The surface this binder covers is mostly helical, with nonpolar side chains lying beside a glutamate, an aspartate and an arginine. It belongs to a putative quinol monooxygenase from Phyllobacteriaceae, and the binder is a 122-residue nanobody. Nothing here is measured; every structure and every effect on binding is a prediction.

Target sequence: MTSTVGWFIQAEIRSGKLDALKDLISEMCARSRDNEPGTIAYEWLISADGTTGHLHERYADSDAALTHLASFGENFAERFMPLVGALNMSVYGSPSEALSRELADMEPVYFEKVDGFAR

Starting nanobody: QVQLVESGGGSAQPGGSLRLSCAVSGSSSRFARMGWFRQAPGKQRELVARISVGIGYANYADSVKGRFTISRDNGWNTVYLQSNSLKPEDSAVYYCNVLENKGSDSEGKDYWGQGTQVTVSS

Predicted complex (target, then binder):
């Protein structure tokens, strides 16, 4: 529980790319659900006007997060990046040094857990 | 250990293009990012372009934005720099760099290639 990490990403959706993004989201969710037991939450949400995406992710630990990032980089990143514009990231918990190195170029804002629970 | 071999350097005219490649071998390690740096005589080594392996987010030096594109293959065995609209100021030795990231508890370790010369005529 204390080793869990997670993050929130807000993504600008490029004009005309919403349907392609939704198709890719379905594929991404299926792959993580089927292959990544340490990815404990992976939720995509789209604003009503279709211009903004929110992504909430939670991982059992930093190694689980690194496993997800390896799969995303290999299978999806090249198809994902053309569909979105600005990305803003908030990271929660106590990420390992290795995980922080992977995330550094996103310039995330880091938040430490004070208290809470999830079922 | 990890070995990096650059190729694709050479001479170009102003406005020309070169495509640099960096073959990565010698380890089954995971990498956090891959990139290209350059160094002209008498200057410090500077970032040209870098791509996050896990996210695919690319960063570029201001001096090359819109002209250079970094990419990689899906296996992370090769990283590329497509260098368009070349200027004499782009003349430098270009170095491939990877940051090895073996797991949550490892220290990151940078590896560098031997460099490949790019010369753009004035």
């Amino acid at each position: 529980m204390t080793s869990t990490v997670g993050w929130f990403i807000q993504a600008e959706i490029r004009s005309g790319k919403l349907d392609a993004l939704k198709d890719l989201i379905s594929e991404m969710c299926a792959r993580s659900r089927d292959n990544e037991p340490g990815t404990i939450a992976y939720e995509w949400l789209i604003s009503a006007d279709g211009t903004t995406g929110h992504l909430h992710e939670r991982y059992a630990d930093s190694d689980a997060a690194l496993t997800h990032l390896a799969s995303f980089g290999e299978n999806f990143a090249e198809r994902f990046m053309p569909l979105v514009g600005a990305l803003n990231m908030s990271v929660y918990g106590s990420p390992s040094e290795a995980l922080s190195r992977e995330l550094a170029d996103m310039e995330p804002v880091y938040f430490e857990k004070v208290d809470g629970f999830a079922r | 250990q990890v070995q990096l071999v650059e190729s694709g350097g050479g001479s170009a005219q102003p406005g020309g293009s070169l495509r640099l490649s960096c073959a990565v071998s010698g380890s089954s390690s995971r990498f956090a990012r891959m990139g290209w740096f350059r160094q002209a005589p008498g200057k410090q080594r500077e970032l040209v372009a870098r791509i996050s392996v896990g996210i695919g987010y690319a960063n570029y030096a201001d001096s090359v934005k819109g002209r250079f594109t970094i990419s990689r293959d899906n296996g992370w065995n090769t990283v590329y720099l497509q260098s368009n609209s070349l200027k004499p100021e782009d003349s430098a030795v270009y170095y491939c760099n990877v940051l090895e990231n073996k797991g949550s508890d490892s220290e990151g370790k940078d590896y560098w290639g031997q460099g490949t010369q790019v010369t753009v005529s004035s």

Residues are numbered sequentially along each chain, without an antibody numbering scheme. At the start, the binder's CDR2 loop rests against target Leu103, Asp105 and Met106, with CDR1 and CDR3 adding contacts. Each design mutates the incumbent, the best binder so far.

Would mutating isoleucine 55 to aspartate and glycine 103 to proline be expected to raise or lower binding? Lower it sharply, most likely. Binder Ile55 lies against target Leu103 and Met106, while binder Gly103 only grazes the surface. The mutant cannot be placed reliably, so a charge among nonpolar groups and a stiffened loop both remain suspects.

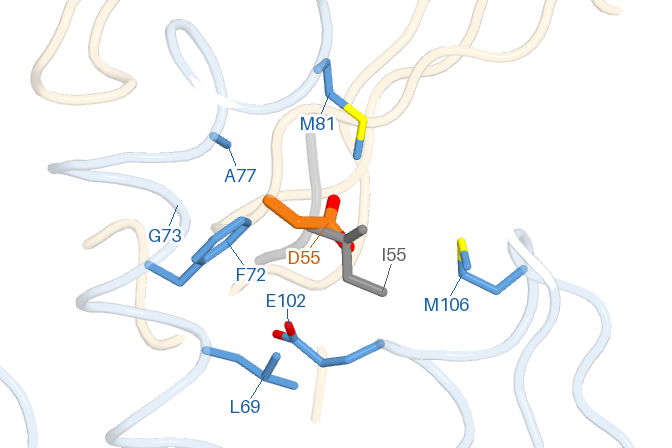
Isoleucine 55 to aspartate, overlaid on the earlier pose near target Leu69, Phe72 and Met106, with the old side chain gray, the new orange and target residues blue. Each close-up shows one of several predicted models, with close polar atoms joined by dashes; the discussion ignores those that don't recur across predictions.

Does glycine 54 to arginine do anything to binding? Yes, it is predicted to strengthen it, and this design becomes the incumbent. Where glycine hardly reaches the target, arginine packs against target Leu69, forms a salt bridge with Glu102 and shares a backbone hydrogen bond with Gly73. A longer side chain seems to fill unused space.

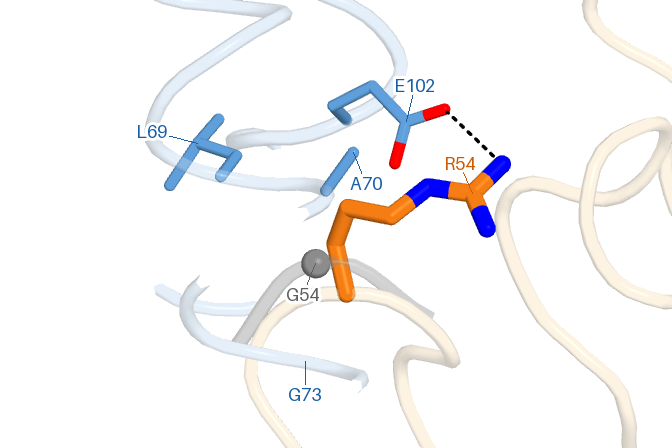
Glycine 54 to arginine, with target Leu69, Ala70, Gly73 and Glu102.

After mutating tyrosine 57 to threonine and glycine 103 to glutamine, how well does the nanobody bind? Probably far less well. The tyrosine covers target Leu87, Asp105 and Met106, while the glycine makes little contact. Threonine may be too short to replace the ring, but no trustworthy pose emerges, and the two effects cannot be separated.

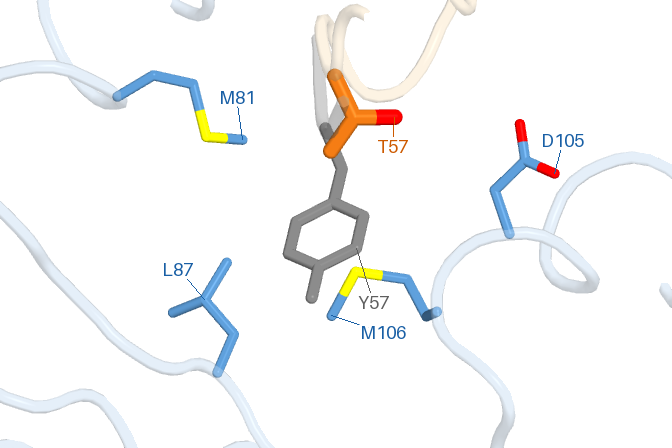
Tyrosine 57 to threonine, with target Met81, Leu87, Asp105 and Met106.

What is the consequence of mutating valine 53 to leucine and arginine 54 to methionine? Greatly reduced predicted binding. Valine skims target Gly73, and leucine finds no steady partner. Methionine trades arginine's polar bonds for packing against target Leu66, Leu69, Ala70 and Glu102. Despite gains elsewhere, binder Arg50 loses its salt bridge to target Asp105, which may matter more than the local exchange.

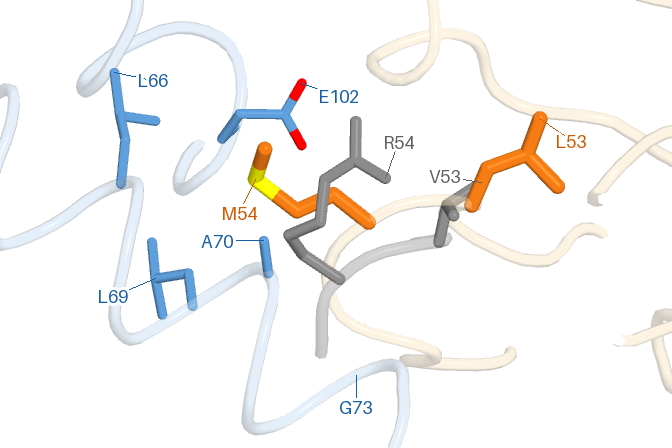
Arginine 54 to methionine and valine 53 to leucine, with target Leu66, Leu69, Gly73 and Glu102.

Is glycine 56 to leucine likely to harm binding? Yes, it is predicted to be harmful. Glycine sits lightly by target Ala77 and Met81, and leucine presses against Ala77 and Glu78. Meanwhile, binder Asn101 loses its packing on target Arg101, so the local gain may carry a cost elsewhere.

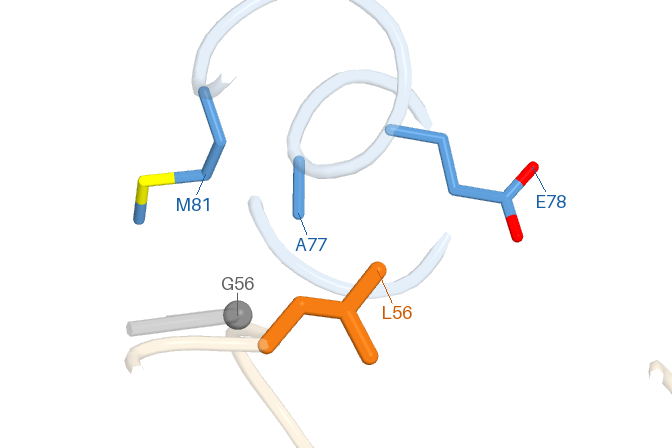
Glycine 56 to leucine, with target Ala77, Glu78 and Met81.

Would the asparagine 59 to leucine design bind better or worse than the incumbent? Better, by prediction, so the leucine is carried forward with Arg54. A hydrogen bond to the backbone of target Asp105 gives way to packing against that residue. Binder Arg54 adds packing on target Glu102, although binder Leu99 leaves target Arg101. Even charged residues have carbon atoms to pack against, which may explain the benefit.

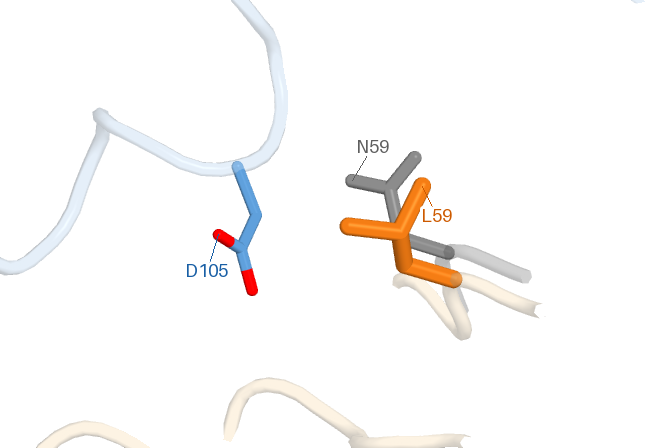
Asparagine 59 to leucine, with target Asp105.

Should serine 104 to threonine raise or lower binding? Neither; binding likely stays about the same, and the incumbent stands. Both side chains merely brush target Ala98, so the added methyl group apparently has little to do.

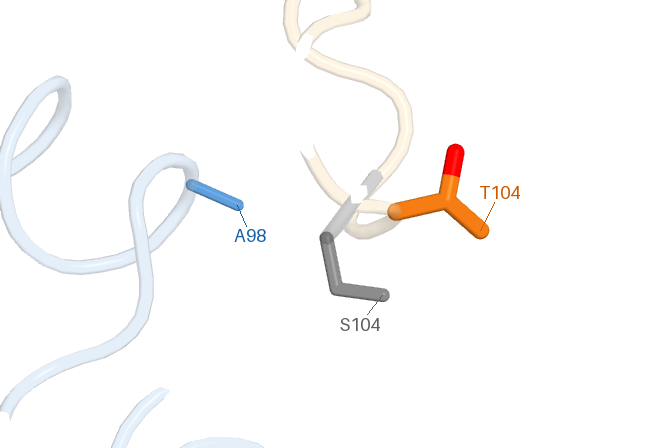
Serine 104 to threonine, with target Ala98.

Does mutating glycine 56 to leucine together with serine 106 to glycine affect binding at all? Yes, it strengthens modelled binding, and both mutations are kept. Leucine again reaches target Ala77 and Glu78, and binder Gly106 preserves serine's backbone hydrogen bond to target Arg101. Binder Arg33 gains a salt bridge and a hydrogen bond with target Glu102, while binder Ile55 shifts from target Leu103 and Met106 to Leu69. Since this leucine hurt earlier, its value may depend on binder Gly106, Leu59 or both.

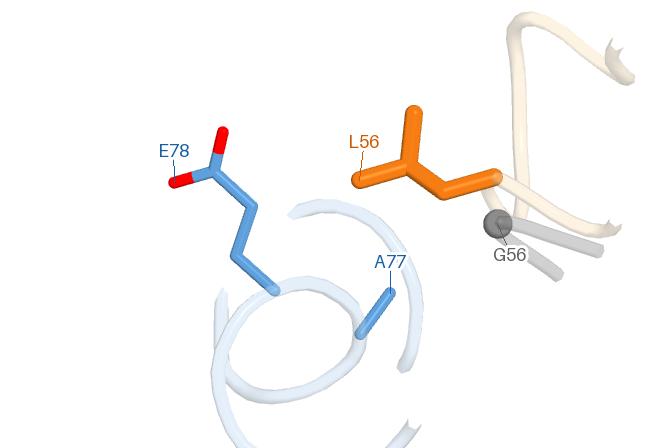
Glycine 56 to leucine, with target Ala77 and Glu78.

How well does the nanobody bind after mutating arginine 33 to alanine and isoleucine 55 to leucine? Probably much less well. The arginine forms salt bridges with target Glu102 and Asp105 and hydrogen bonds to the backbone of Arg101 and Glu102; alanine scarcely reaches Asp105. Binder position 55 keeps target Phe72 but exchanges Leu69 for Met106, and the pose shifts. This pair alone cannot assign the blame.

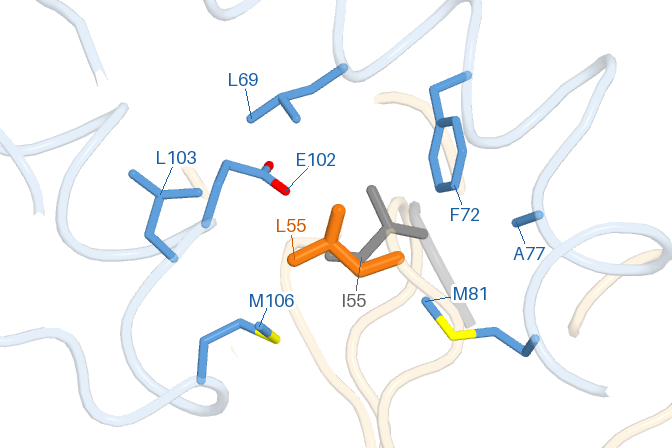
Isoleucine 55 to leucine, with target Leu69, Phe72 and Met106 among its neighbours.

What follows from arginine 33 to alanine on its own? Greatly reduced binding, as computed. The same salt bridges and hydrogen bonds vanish, and new hydrogen bonds from binder Arg54 and Asn101 do not compensate. Removing this arginine is enough for a large loss, probably because it ties together both acidic target residues.

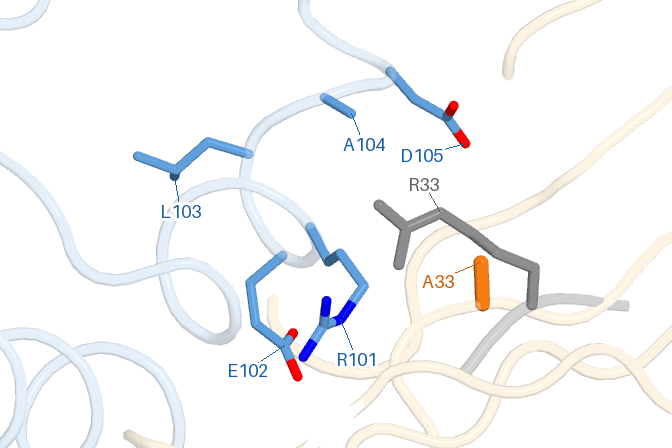
Arginine 33 to alanine, with target Arg101 through Asp105.

Is tyrosine 57 to methionine likely to be harmful? Yes, likely very harmful. The ring spans target Met81, Leu87, Asp105 and Met106, whereas methionine retains only Asp105. Binder Arg33 also loses its hold on target Glu102. A flexible chain appears to be a poor substitute for a broad, flat ring here.

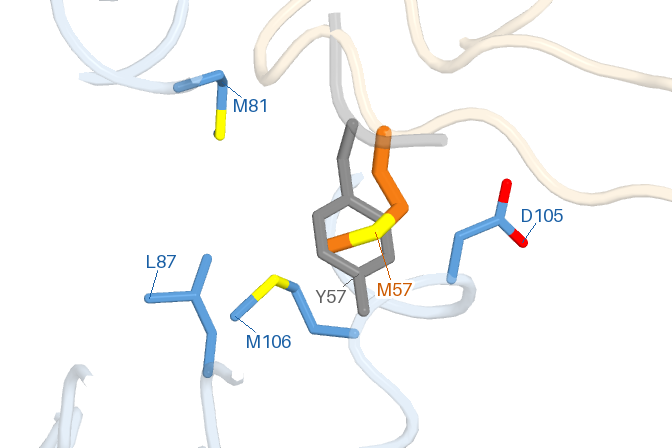
Tyrosine 57 to methionine, with target Met81, Leu87, Asp105 and Met106.

Would the arginine 54 to leucine design bind better or worse than the incumbent? Neither; it is predicted to bind about as well, and arginine stays. Leucine gives up the salt bridge but packs against the same target residues, Leu69, Ala70 and Glu102. This suggests that filling the space matters more than charge at this position.

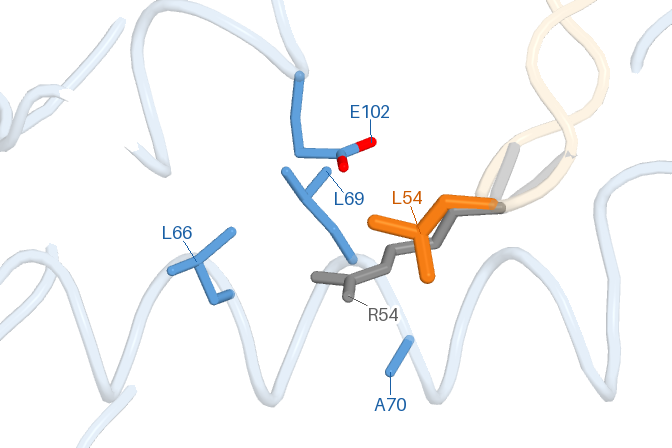
Arginine 54 to leucine, with target Leu66, Leu69, Ala70 and Glu102.

Would mutating tyrosine 57 to phenylalanine and serine 104 to leucine raise or lower binding? Lower it greatly, the prediction says. Phenylalanine keeps tyrosine's packing partners, and leucine, like serine, only skims target Ala98, so the local contacts do not explain the drop. Elsewhere, binder Arg33 loses its salt bridge to target Glu102, and binder Gly106 its hydrogen bond to target Arg101. Either mutation could be responsible.

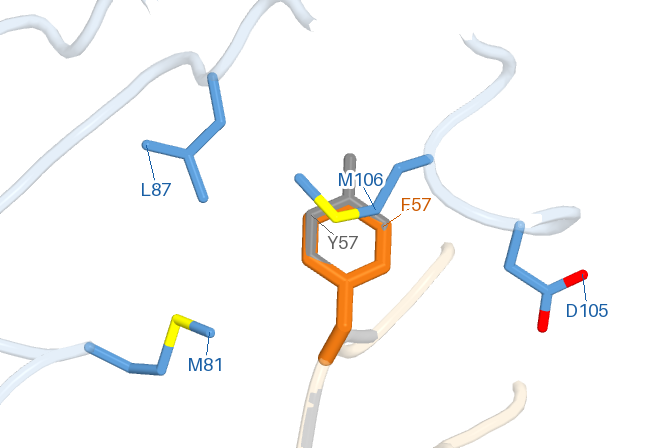
Tyrosine 57 to phenylalanine, with target Met81, Leu87, Asp105 and Met106.

Does serine 52 to aspartate make any difference? Yes, it is expected to weaken binding severely. Serine forms a hydrogen bond with target Glu102. The mutant has no dependable pose, but repulsion between neighbouring negative charges is a plausible cause.

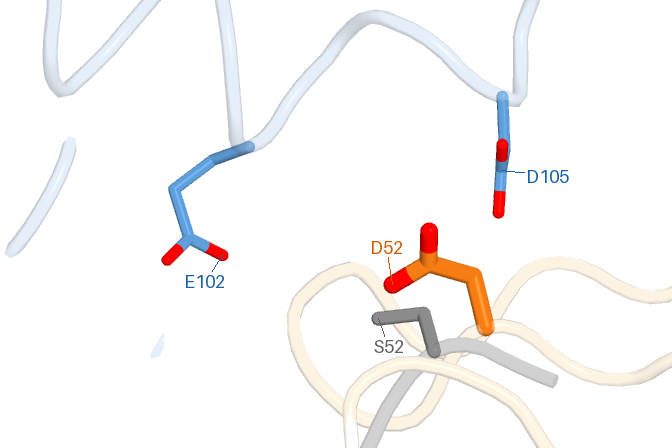
Serine 52 to aspartate, with target Glu102 and Asp105.

After mutating serine 52 to arginine, how well does the nanobody bind? Probably far less well than before. Serine's hydrogen bond becomes packing and a salt bridge with target Glu102, but binder Arg33 loses its own bridge to that residue and its hydrogen bonds to the target backbone. The newcomer seems to crowd out a better-placed arginine.

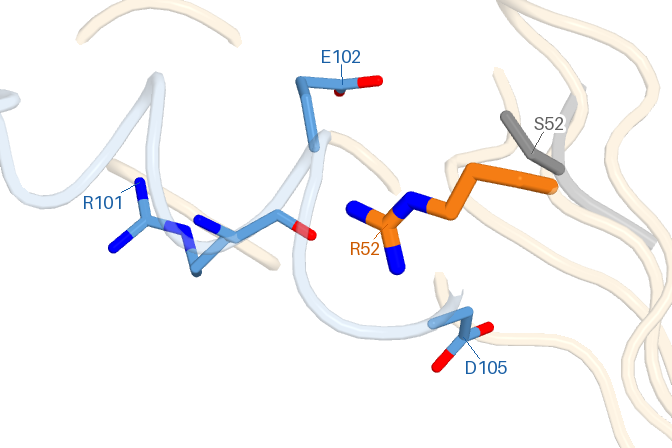
Serine 52 to arginine, with target Arg101, Glu102 and Asp105.

Is arginine 50 to phenylalanine likely to harm binding? Yes, the predicted harm is large. Arginine forms a salt bridge with target Asp105, which an uncharged ring cannot supply. That loss is a reasonable explanation, though the mutant's placement is too uncertain to confirm it.

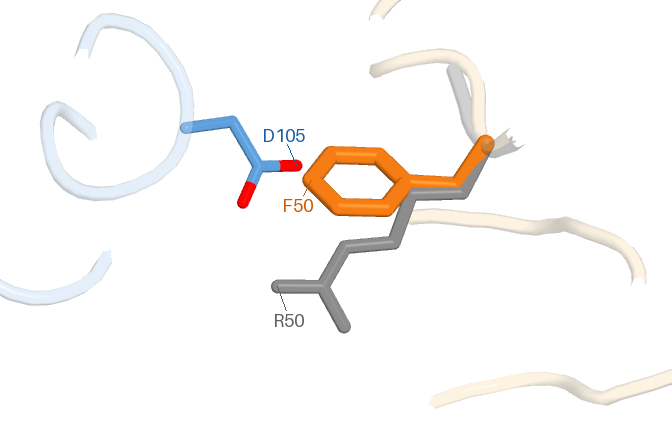
Arginine 50 to phenylalanine, overlaid on the earlier pose beside target Asp105.

The best design overall carries glycine 54 to arginine, glycine 56 to leucine, asparagine 59 to leucine and serine 106 to glycine. It is predicted to bind far better than the starting nanobody, with a confidently modelled interface.

Final sequence: QVQLVESGGGSAQPGGSLRLSCAVSGSSSRFARMGWFRQAPGKQRELVARISVRILYALYADSVKGRFTISRDNGWNTVYLQSNSLKPEDSAVYYCNVLENKGSDGEGKDYWGQGTQVTVSS

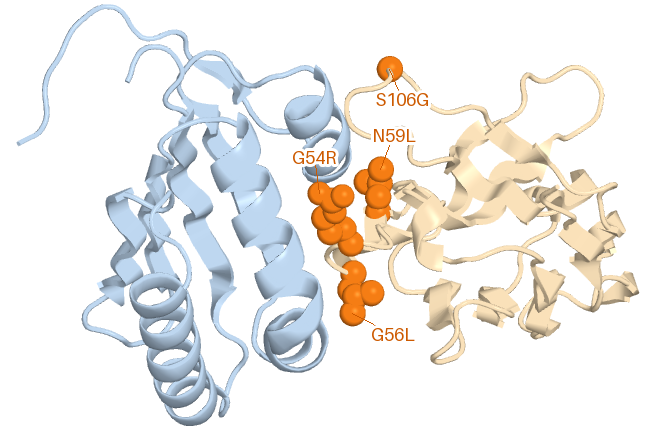
The final complex, with the target pale blue, the binder pale orange and side chains that differ from the start as orange spheres.

The predictions favor a binder that meets target Glu102 and Asp105 with well-placed positive charge. Binder Arg33 and Arg50 supply it, beside a small hydrogen-bonding serine at 52. Around them, the favored binder residues provide packing: arginine or leucine at 54, isoleucine at 55, leucine at 59, and tyrosine at 57 across target Met81, Leu87 and Met106. Leucine at 56 is favored only in the design that also has Leu59 and Gly106, and CDR3 holds target Arg101 through its backbone.

The predictions argue against removing binder Arg33 or Arg50, putting either charge at 52, or giving up the ring at 57. They also disfavor new contacts that come at the expense of the existing bonds from those two arginines to the target's acidic pair.